The target is ribosome-binding factor A from Actinomycetota.

Target sequence: MMARHSQRHNKPARRFDRSDRLNELLTRILAEEIELIDDERLTLATITGVSTDRDLTKAKVYVTGMSDDDSLLEAFVGNRQRFQHAIGNQSRLRRVPQLNFIIDETGRSAERIEKILRDLEIPSNE

Starting nanobody, numbered sequentially along the chain: QVQLVESGGGLVQVGGSLRLSCVVSGSISDNNTMGWYRQAPGKRREMVADIWTDGDADYAGSVKGRFTISRDNAKKTSYLQMNNVKPEDTGVYYCRLDDNYPYWGQGTQVTVSS

Predicted complex (target, then binder):
Amino acid sequence: MMARHSQRHNKPARRFDRSDRLNELLTRILAEEIELIDDERLTLATITGVSTDRDLTKAKVYVTGMSDDDSLLEAFVGNRQRFQHAIGNQSRLRRVPQLNFIIDETGRSAERIEKILRDLEIPSNE
Amino acid sequence: QVQLVESGGGLVQVGGSLRLSCVVSGSISDNNTMGWYRQAPGKRREMVADIWTDGDADYAGSVKGRFTISRDNAKKTSYLQMNNVKPEDTGVYYCRLDDNYPYWGQGTQVTVSS
Repeated sequence: MMARHSQRHNKPARRFDRSDRLNELLTRILAEEIELIDDERLTLATITGVSTDRDLTKAKVYVTGMSDDDSLLEAFVGNRQRFQHAIGNQSRLRRVPQLNFIIDETGRSAERIEKILRDLEIPSNE
Repeated sequence: QVQLVESGGGLVQVGGSLRLSCVVSGSISDNNTMGWYRQAPGKRREMVADIWTDGDADYAGSVKGRFTISRDNAKKTSYLQMNNVKPEDTGVYYCRLDDNYPYWGQGTQVTVSS
């Protein structure tokens, strides 16, 4: 890894700045493509992050949505070529990275929020 | 049909080691990702490690340095070597194959006891 330069101690972060911008671009491209796909399993699906490898040949795509995890992954994988085509048309990458879709558990804060709301509504009746 | 068969789960003491295997039957493409996910009681399934056909591997932060994923493409098998296990590693471990369809194994239980 070139450089894990993102420590808190005053290290230059030029490589991270470029990767952050690419990851944001890919996130936007994929999110926009979701809106064009007529697939009920992608209802309210969201790209919560993209992480590309150093050589830009592989990308982890973190996802959430309304569907159960298995259906959500099936929908993303089933549309993988469409997503890669969108990246190829809208980016200046020399080649389109291979995509691996991963359920983003940090984006599942709805369960925490629901717990908090339940606690506020019945905070100590026991 | 593509099927995934996990093996190697069981009871292991804190600090010990365990090796999980997953054999894929059926036809798979030249470009895929094999991986391991786990699910603890009351939690959602989380990624542990994955490995691309070319051998590149990625790990969840919680297992980095302790677990090693590998694969044998000729045998269509992935391996998860779990070292220095901790109680939080307890759960059902699922093999995953991300090919033209996201295939999952039935899961194998790993229980870390003190």

All structures and outcomes here are computed rather than measured, so read each effect on binding as a prediction.

## Step 1: Trp52Gln and Asp99Trp

The binder receives Trp52Gln in CDR2 and Asp99Trp in CDR3. The starting design cannot be placed reliably on the target, so the old contacts are unknown. The predicted change in binding for this pair is a decrease. The variant's placement is also uncertain, leaving no structural explanation and no way to separate the edits. The starting design remains the parent, the best design so far and the basis for the next edit.

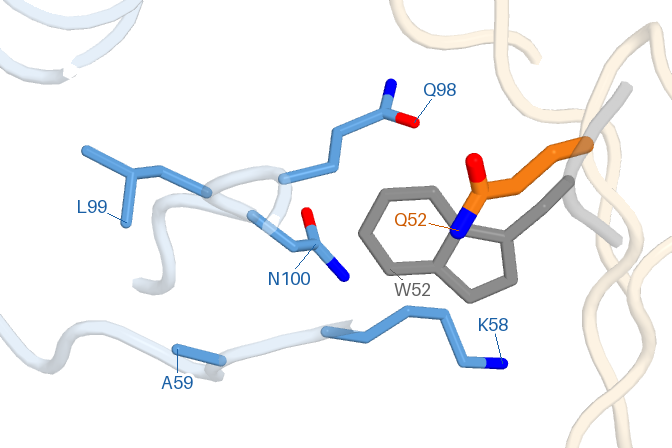
Trp52Gln is shown with the old side chain in gray, the new one in orange, and target residues including Lys58, Gln98 and Asn100 in blue. Throughout, dashed lines are the polar contacts of just the one model drawn; some don't hold up in repeat predictions, and the text doesn't count them.

## Step 2: Asp98Asn

Asp98Asn replaces a CDR3 carboxylate, whose partners cannot be assigned, with a neutral amide. The model says this weakens the interface with the target. Since the shape hardly changes, the charge may matter, although there is no dependable pose to show why. The parent keeps Asp98.

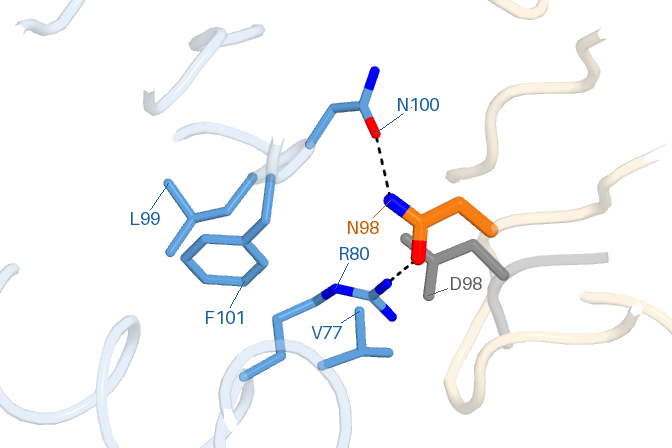
Asp98Asn is shown with target residues including Val77 and Arg80.

## Step 3: Thr53Ser

Consider Thr53Ser, which removes a methyl group from a CDR2 residue of unknown contacts. Relative to the parent, the predicted affinity is raised. The binder now takes a credible pose, with Ser53 grazing target Gln98. So light a contact explains little, but losing the branched side chain may help the loop settle. The edit is carried forward.

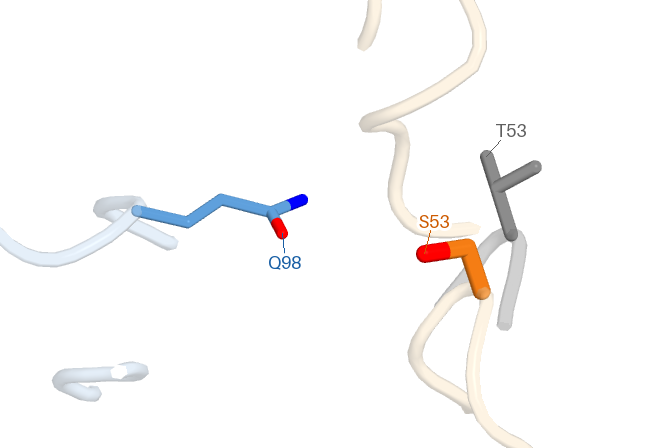
Thr53Ser is shown with target Gln98.

## Step 4: Ser53Gly and Asp99Ser

Ser53Gly removes the side chain that grazes target Gln98, while Asp99Ser alters a CDR3 residue whose backbone hydrogen-bonds to target Arg80. The computed effect on binding is an increase. Gly53 has no lasting contact with the target, and Ser99 keeps the backbone bond. The contacts do not reveal either edit's share of the gain, and both enter the parent.

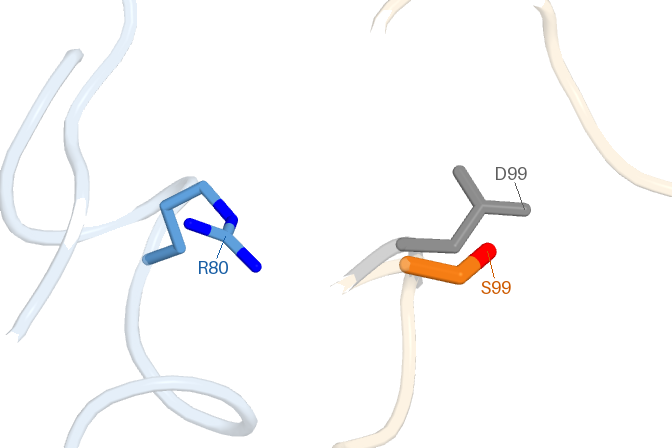
Asp99Ser is shown with target Arg80.

## Step 5: Pro102Arg

Pro102Arg puts a long, positive side chain in CDR3, where proline rests against target Glu74 and Val77. According to the model, the interface weakens. Arg102 lies against Glu74 and forms a salt bridge with it, but the Val77 contact goes, as does the backbone bond from binder Ser99 to target Arg80. The new ion pair probably cannot repay those losses, and the edit is dropped.

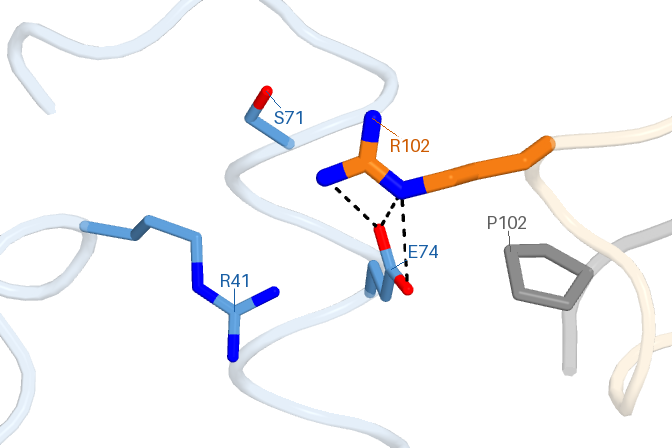
Pro102Arg is shown with target Arg41, Ser71 and Glu74, with the old binder laid onto the new pose.

## Step 6: Tyr101Lys

Consider Tyr101Lys, which replaces a CDR3 ring lying against target Glu74. The expected affinity rises above the parent's. Lys101 only brushes target Val77, and binder Asp98 loses its salt bridge to target Arg80, so the contacts do not account for the gain. A positive charge may simply suit the neighborhood of the acidic Glu74. Lys101 is kept.

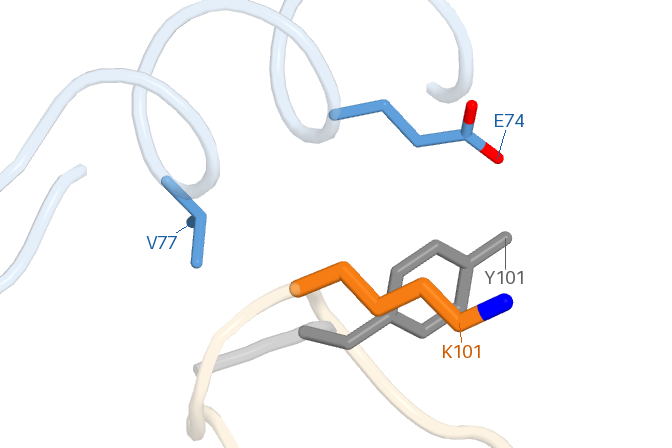
Tyr101Lys is shown with target Glu74 and Val77.

## Step 7: Asp54Ser

Asp54Ser substitutes a small hydroxyl side chain for a CDR2 acid that forms a salt bridge with target Lys58. The predicted change in binding is a decrease. Ser54 scarcely reaches Lys58, and binder Arg96 loses its hydrogen bond to the backbone of target Phe101. These losses apparently outweigh the return of the bridge between binder Asp98 and target Arg80. The parent retains Asp54.

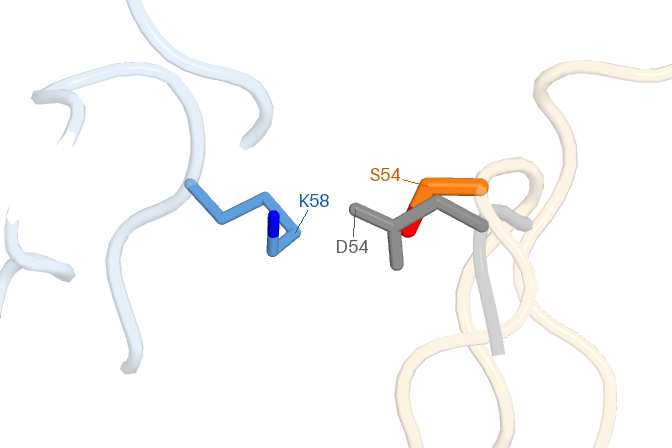
Asp54Ser is shown with target Lys58.

## Step 8: Ser99Asp

Ser99Asp restores the original residue where the CDR3 backbone bonds to target Arg80. The model says the reversal weakens the interface. The backbone bond survives, and binder Thr33 even gains contact with target Asn100, so the contacts offer no clear cause. A further acid beside binder Asp98 may be unfavorable. This isolated comparison supports a contribution from serine in step 4, and Ser99 stays.

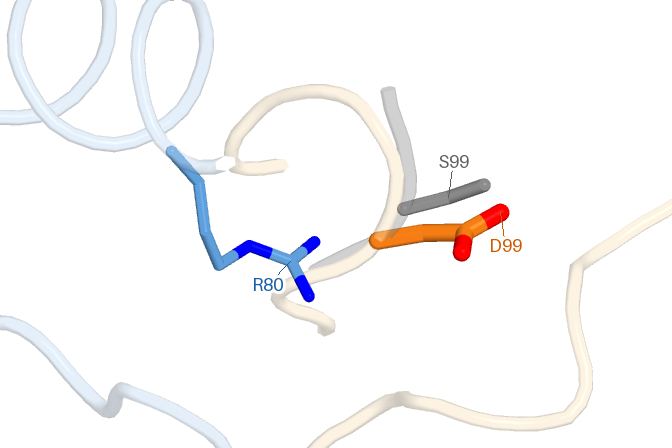
Ser99Asp is shown with target Arg80.

## Step 9: Pro102Leu

Consider Pro102Leu, at a proline that now sits against target Leu73, Glu74 and Val77. Relative to the parent, the modeled affinity is raised. Leu102 keeps the same neighbors. Elsewhere, binder Asp54 settles against target Lys58 and binder Asp98 regains its bridge to target Arg80, while binder Trp52 releases target Leu99 and binder Arg96 loses its hold on target Leu73 and Phe101. Leucine plausibly suits this largely nonpolar helical patch better than arginine, though the wider rearrangement may also contribute. The edit is adopted.

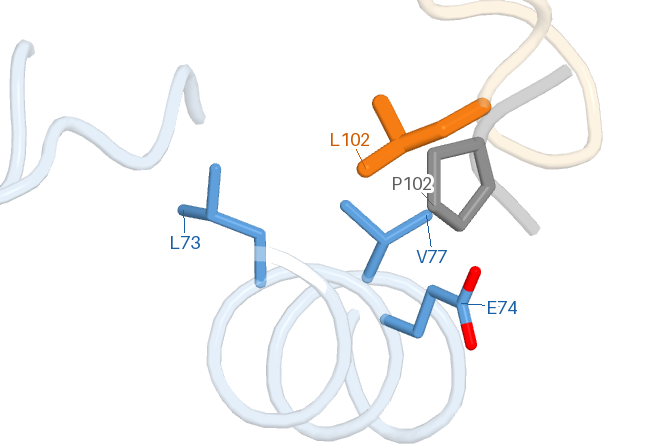
Pro102Leu is shown with target Leu73, Glu74 and Val77.

## Step 10: Asp58Val and Asp98Tyr

Asp58Val replaces a CDR2 acid paired with target Lys60. Asp98Tyr replaces the CDR3 acid that lies against target Val77 and pairs with target Arg80. The computed effect on binding is a large decrease, and the binder can no longer be placed reliably. Removing charged partners from both loops is a likely cause, but neither edit can be blamed alone. Both are discarded.

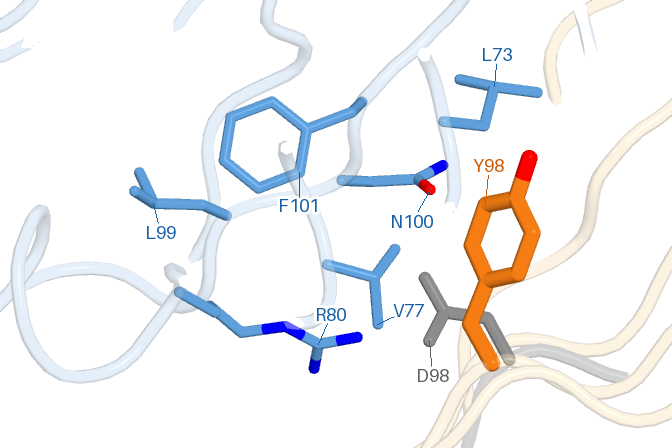
Asp98Tyr is shown with target residues including Leu73, Val77 and Arg80.

## Step 11: Arg96Asn

Arg96Asn shortens a CDR3 residue that now only skims target Leu73, Asn100 and Phe101. The model says the interface stays about as strong. Asn96 has no persistent target contact, while binder Asn31 gains a backbone hydrogen bond to target Gln98. The arginine seems to contribute little in this parent, but without a clear gain the edit is not kept.

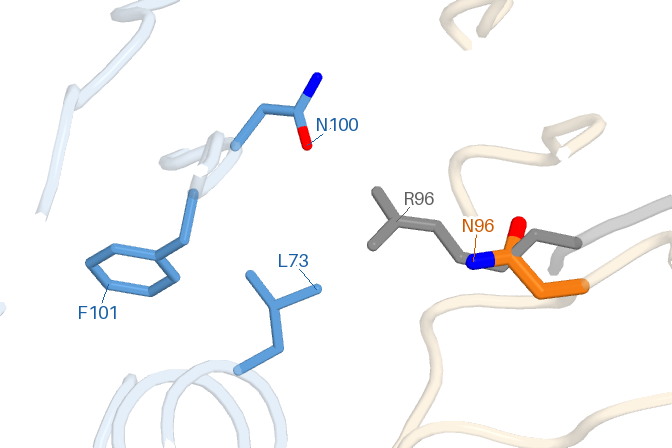
Arg96Asn is shown with target Leu73, Asn100 and Phe101.

## Step 12: Asp56Asn and Asp58Val

Consider Asp56Asn together with Asp58Val, both in CDR2. Binder Asp56 forms a salt bridge with target Lys58 while lying near the like-charged target Asp53, and binder Asp58 pairs with target Lys60. The predicted affinity falls below the parent's.

The binder adopts a different pose. Asn56 lies against target Asp53 and Arg54, hydrogen-bonding to the Arg54 backbone and to target Asp55, and Val58 also meets Arg54. Without these acids, CDR2 probably loses its register on the target's lysines. Neither edit is retained.

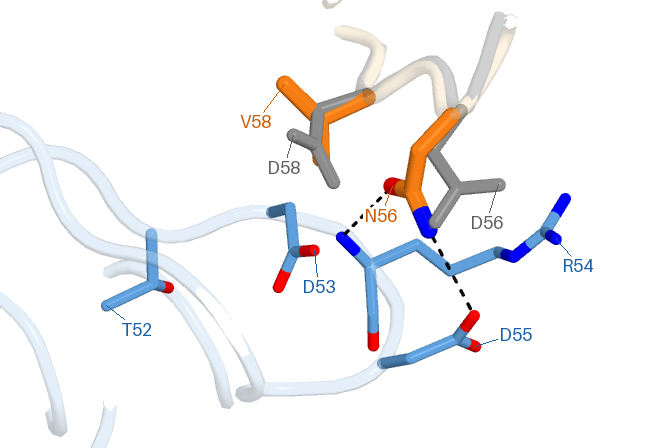
Asp56Asn and Asp58Val are shown with target Thr52, Asp53, Arg54 and Asp55, with the old binder laid onto the new pose.

## Step 13: Asn32Phe

Asn32Phe introduces an aromatic ring in CDR1, where asparagine makes glancing contact with target Gln98. The predicted change in binding is essentially none. Phe32 finds no stable partner on the target, so its added nonpolar surface presumably goes unused. The parent keeps Asn32.

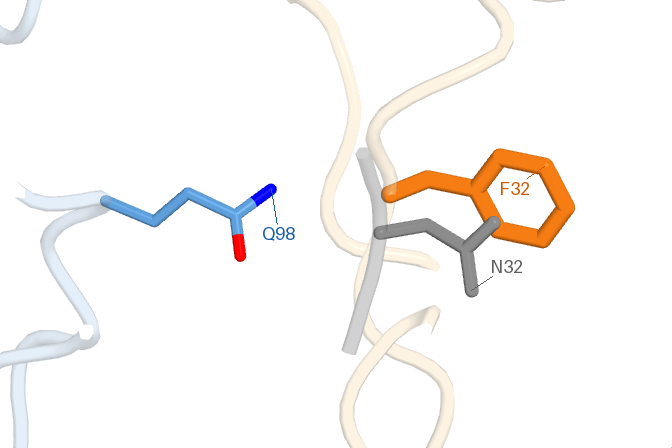
Asn32Phe is shown with target Gln98.

## Step 14: Asp58His and Arg96Lys

Asp58His exchanges the acid paired with target Lys60 for an imidazole ring. Arg96Lys keeps the positive charge at a position that skims target Leu73, Asn100 and Phe101. The model says the pair strengthens the interface.

His58 lies against Lys60 and hydrogen-bonds to it, while Lys96 just reaches Asn100. A salt bridge to Lys60 thus appears dispensable when another polar contact replaces it. Neither edit is tested alone, so the credit cannot be divided, and both are carried forward.

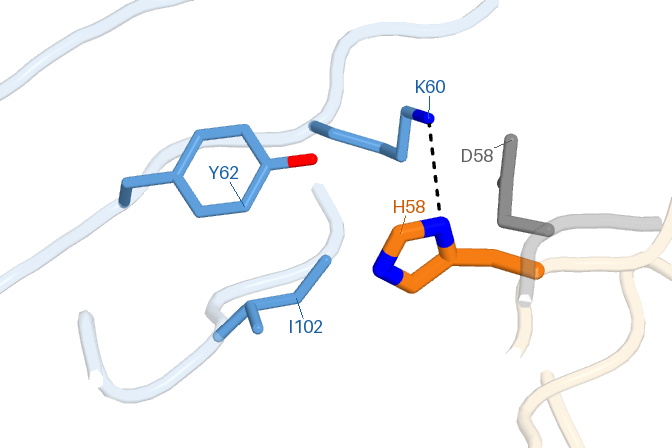
Asp58His is shown with target Lys60, Tyr62 and Ile102.

## Step 15: Asp98Leu and Leu102Arg

Consider Asp98Leu with Leu102Arg in CDR3. Asp98 contacts target Val77 and bridges to target Arg80, while Leu102 rests on target Leu73. Relative to the parent, the expected affinity is greatly lowered, and no trustworthy pose remains. The pair removes an acid from a basic partner and brings a charge to a nonpolar one, so either mismatch could contribute. The parent is unchanged.

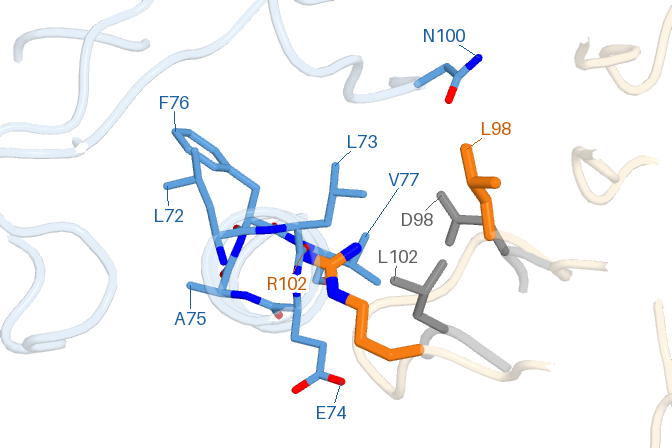
Asp98Leu and Leu102Arg are shown with target residues including Leu73, Glu74 and Val77, with the variant laid onto the parent's pose.

## Step 16: Asp56Ser

Asp56Ser changes a CDR2 acid that lies along target Lys58 and forms a salt bridge with it. The computed effect on binding is a large decrease. Ser56 makes no sustained target contact, the pose shifts, and binder Asp54 no longer packs against Lys58. Asp56 therefore seems to hold this part of the loop in place, consistent with step 12. The edit is rejected.

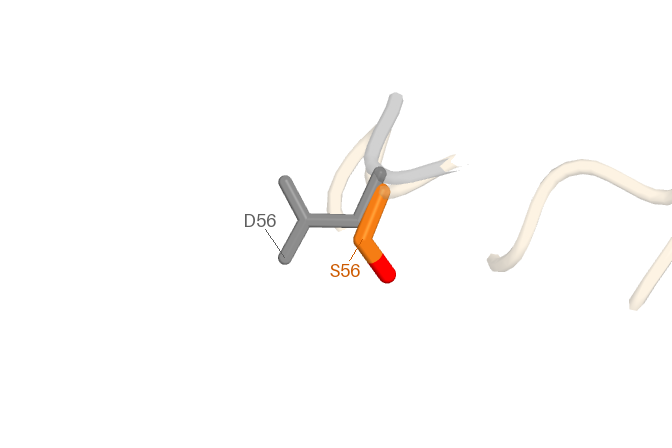
Asp56Ser is shown with the old binder laid onto the new pose and no target residue near enough to draw.

## Step 17: Asp98Asn

Asp98Asn returns, now in a parent where the acid sits against target Val77 and pairs with target Arg80. The model says it greatly weakens the interface. Asn98 still hydrogen-bonds to Arg80, but the salt bridge and the Val77 contact are gone. Because the two side chains are so similar in size, the result points to the charge itself, as step 2 suggests. Asp98 stays.

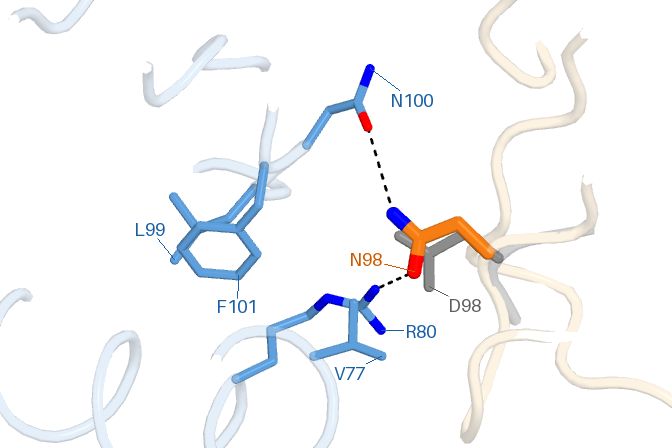
Asp98Asn is shown with target Val77, Arg80, Leu99, Asn100 and Phe101.

## The resulting design

The best design is the parent formed in step 14, which is predicted to bind far better than the starting nanobody. It carries Thr53Gly, Asp58His, Arg96Lys, Asp99Ser, Tyr101Lys and Pro102Leu, and its interface is modeled with confidence.

Final sequence: QVQLVESGGGLVQVGGSLRLSCVVSGSISDNNTMGWYRQAPGKRREMVADIWGDGDAHYAGSVKGRFTISRDNAKKTSYLQMNNVKPEDTGVYYCKLDSNKLYWGQGTQVTVSS

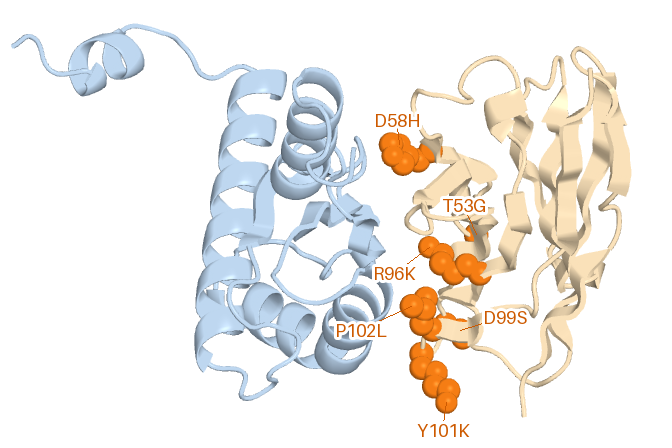
The whole final complex is shown with the target in pale blue, the binder in pale orange, and side chains that differ from the start as orange spheres.

On the target's strands, the predictions favor a CDR2 with aspartates at 54 and 56, both paired with target Lys58, and a hydrogen-bonding residue such as histidine at binder position 58 for target Lys60. Binder Trp52 covers target Lys58, Ala59, Gln98 and Asn100, and binder Asp50 hydrogen-bonds to that asparagine. Binder position 53 does better with a small residue.

On the helices, they favor a CDR3 with aspartate at 98 for target Arg80, serine at 99 with its backbone bonded to the same arginine, and nonpolar leucine at 102 against target Leu73. Lysine is preferred to tyrosine at binder position 101, for unclear reasons. The framework adds contacts that no edit tests: binder Tyr37 meets target Leu73, and binder Arg44 and Arg45 pair with target Asp69 and Asp70, respectively.

The predictions argue against neutralizing binder Asp54 and, above all, Asp56 or Asp98. They also disfavor arginine at binder position 102, even when it makes a new salt bridge.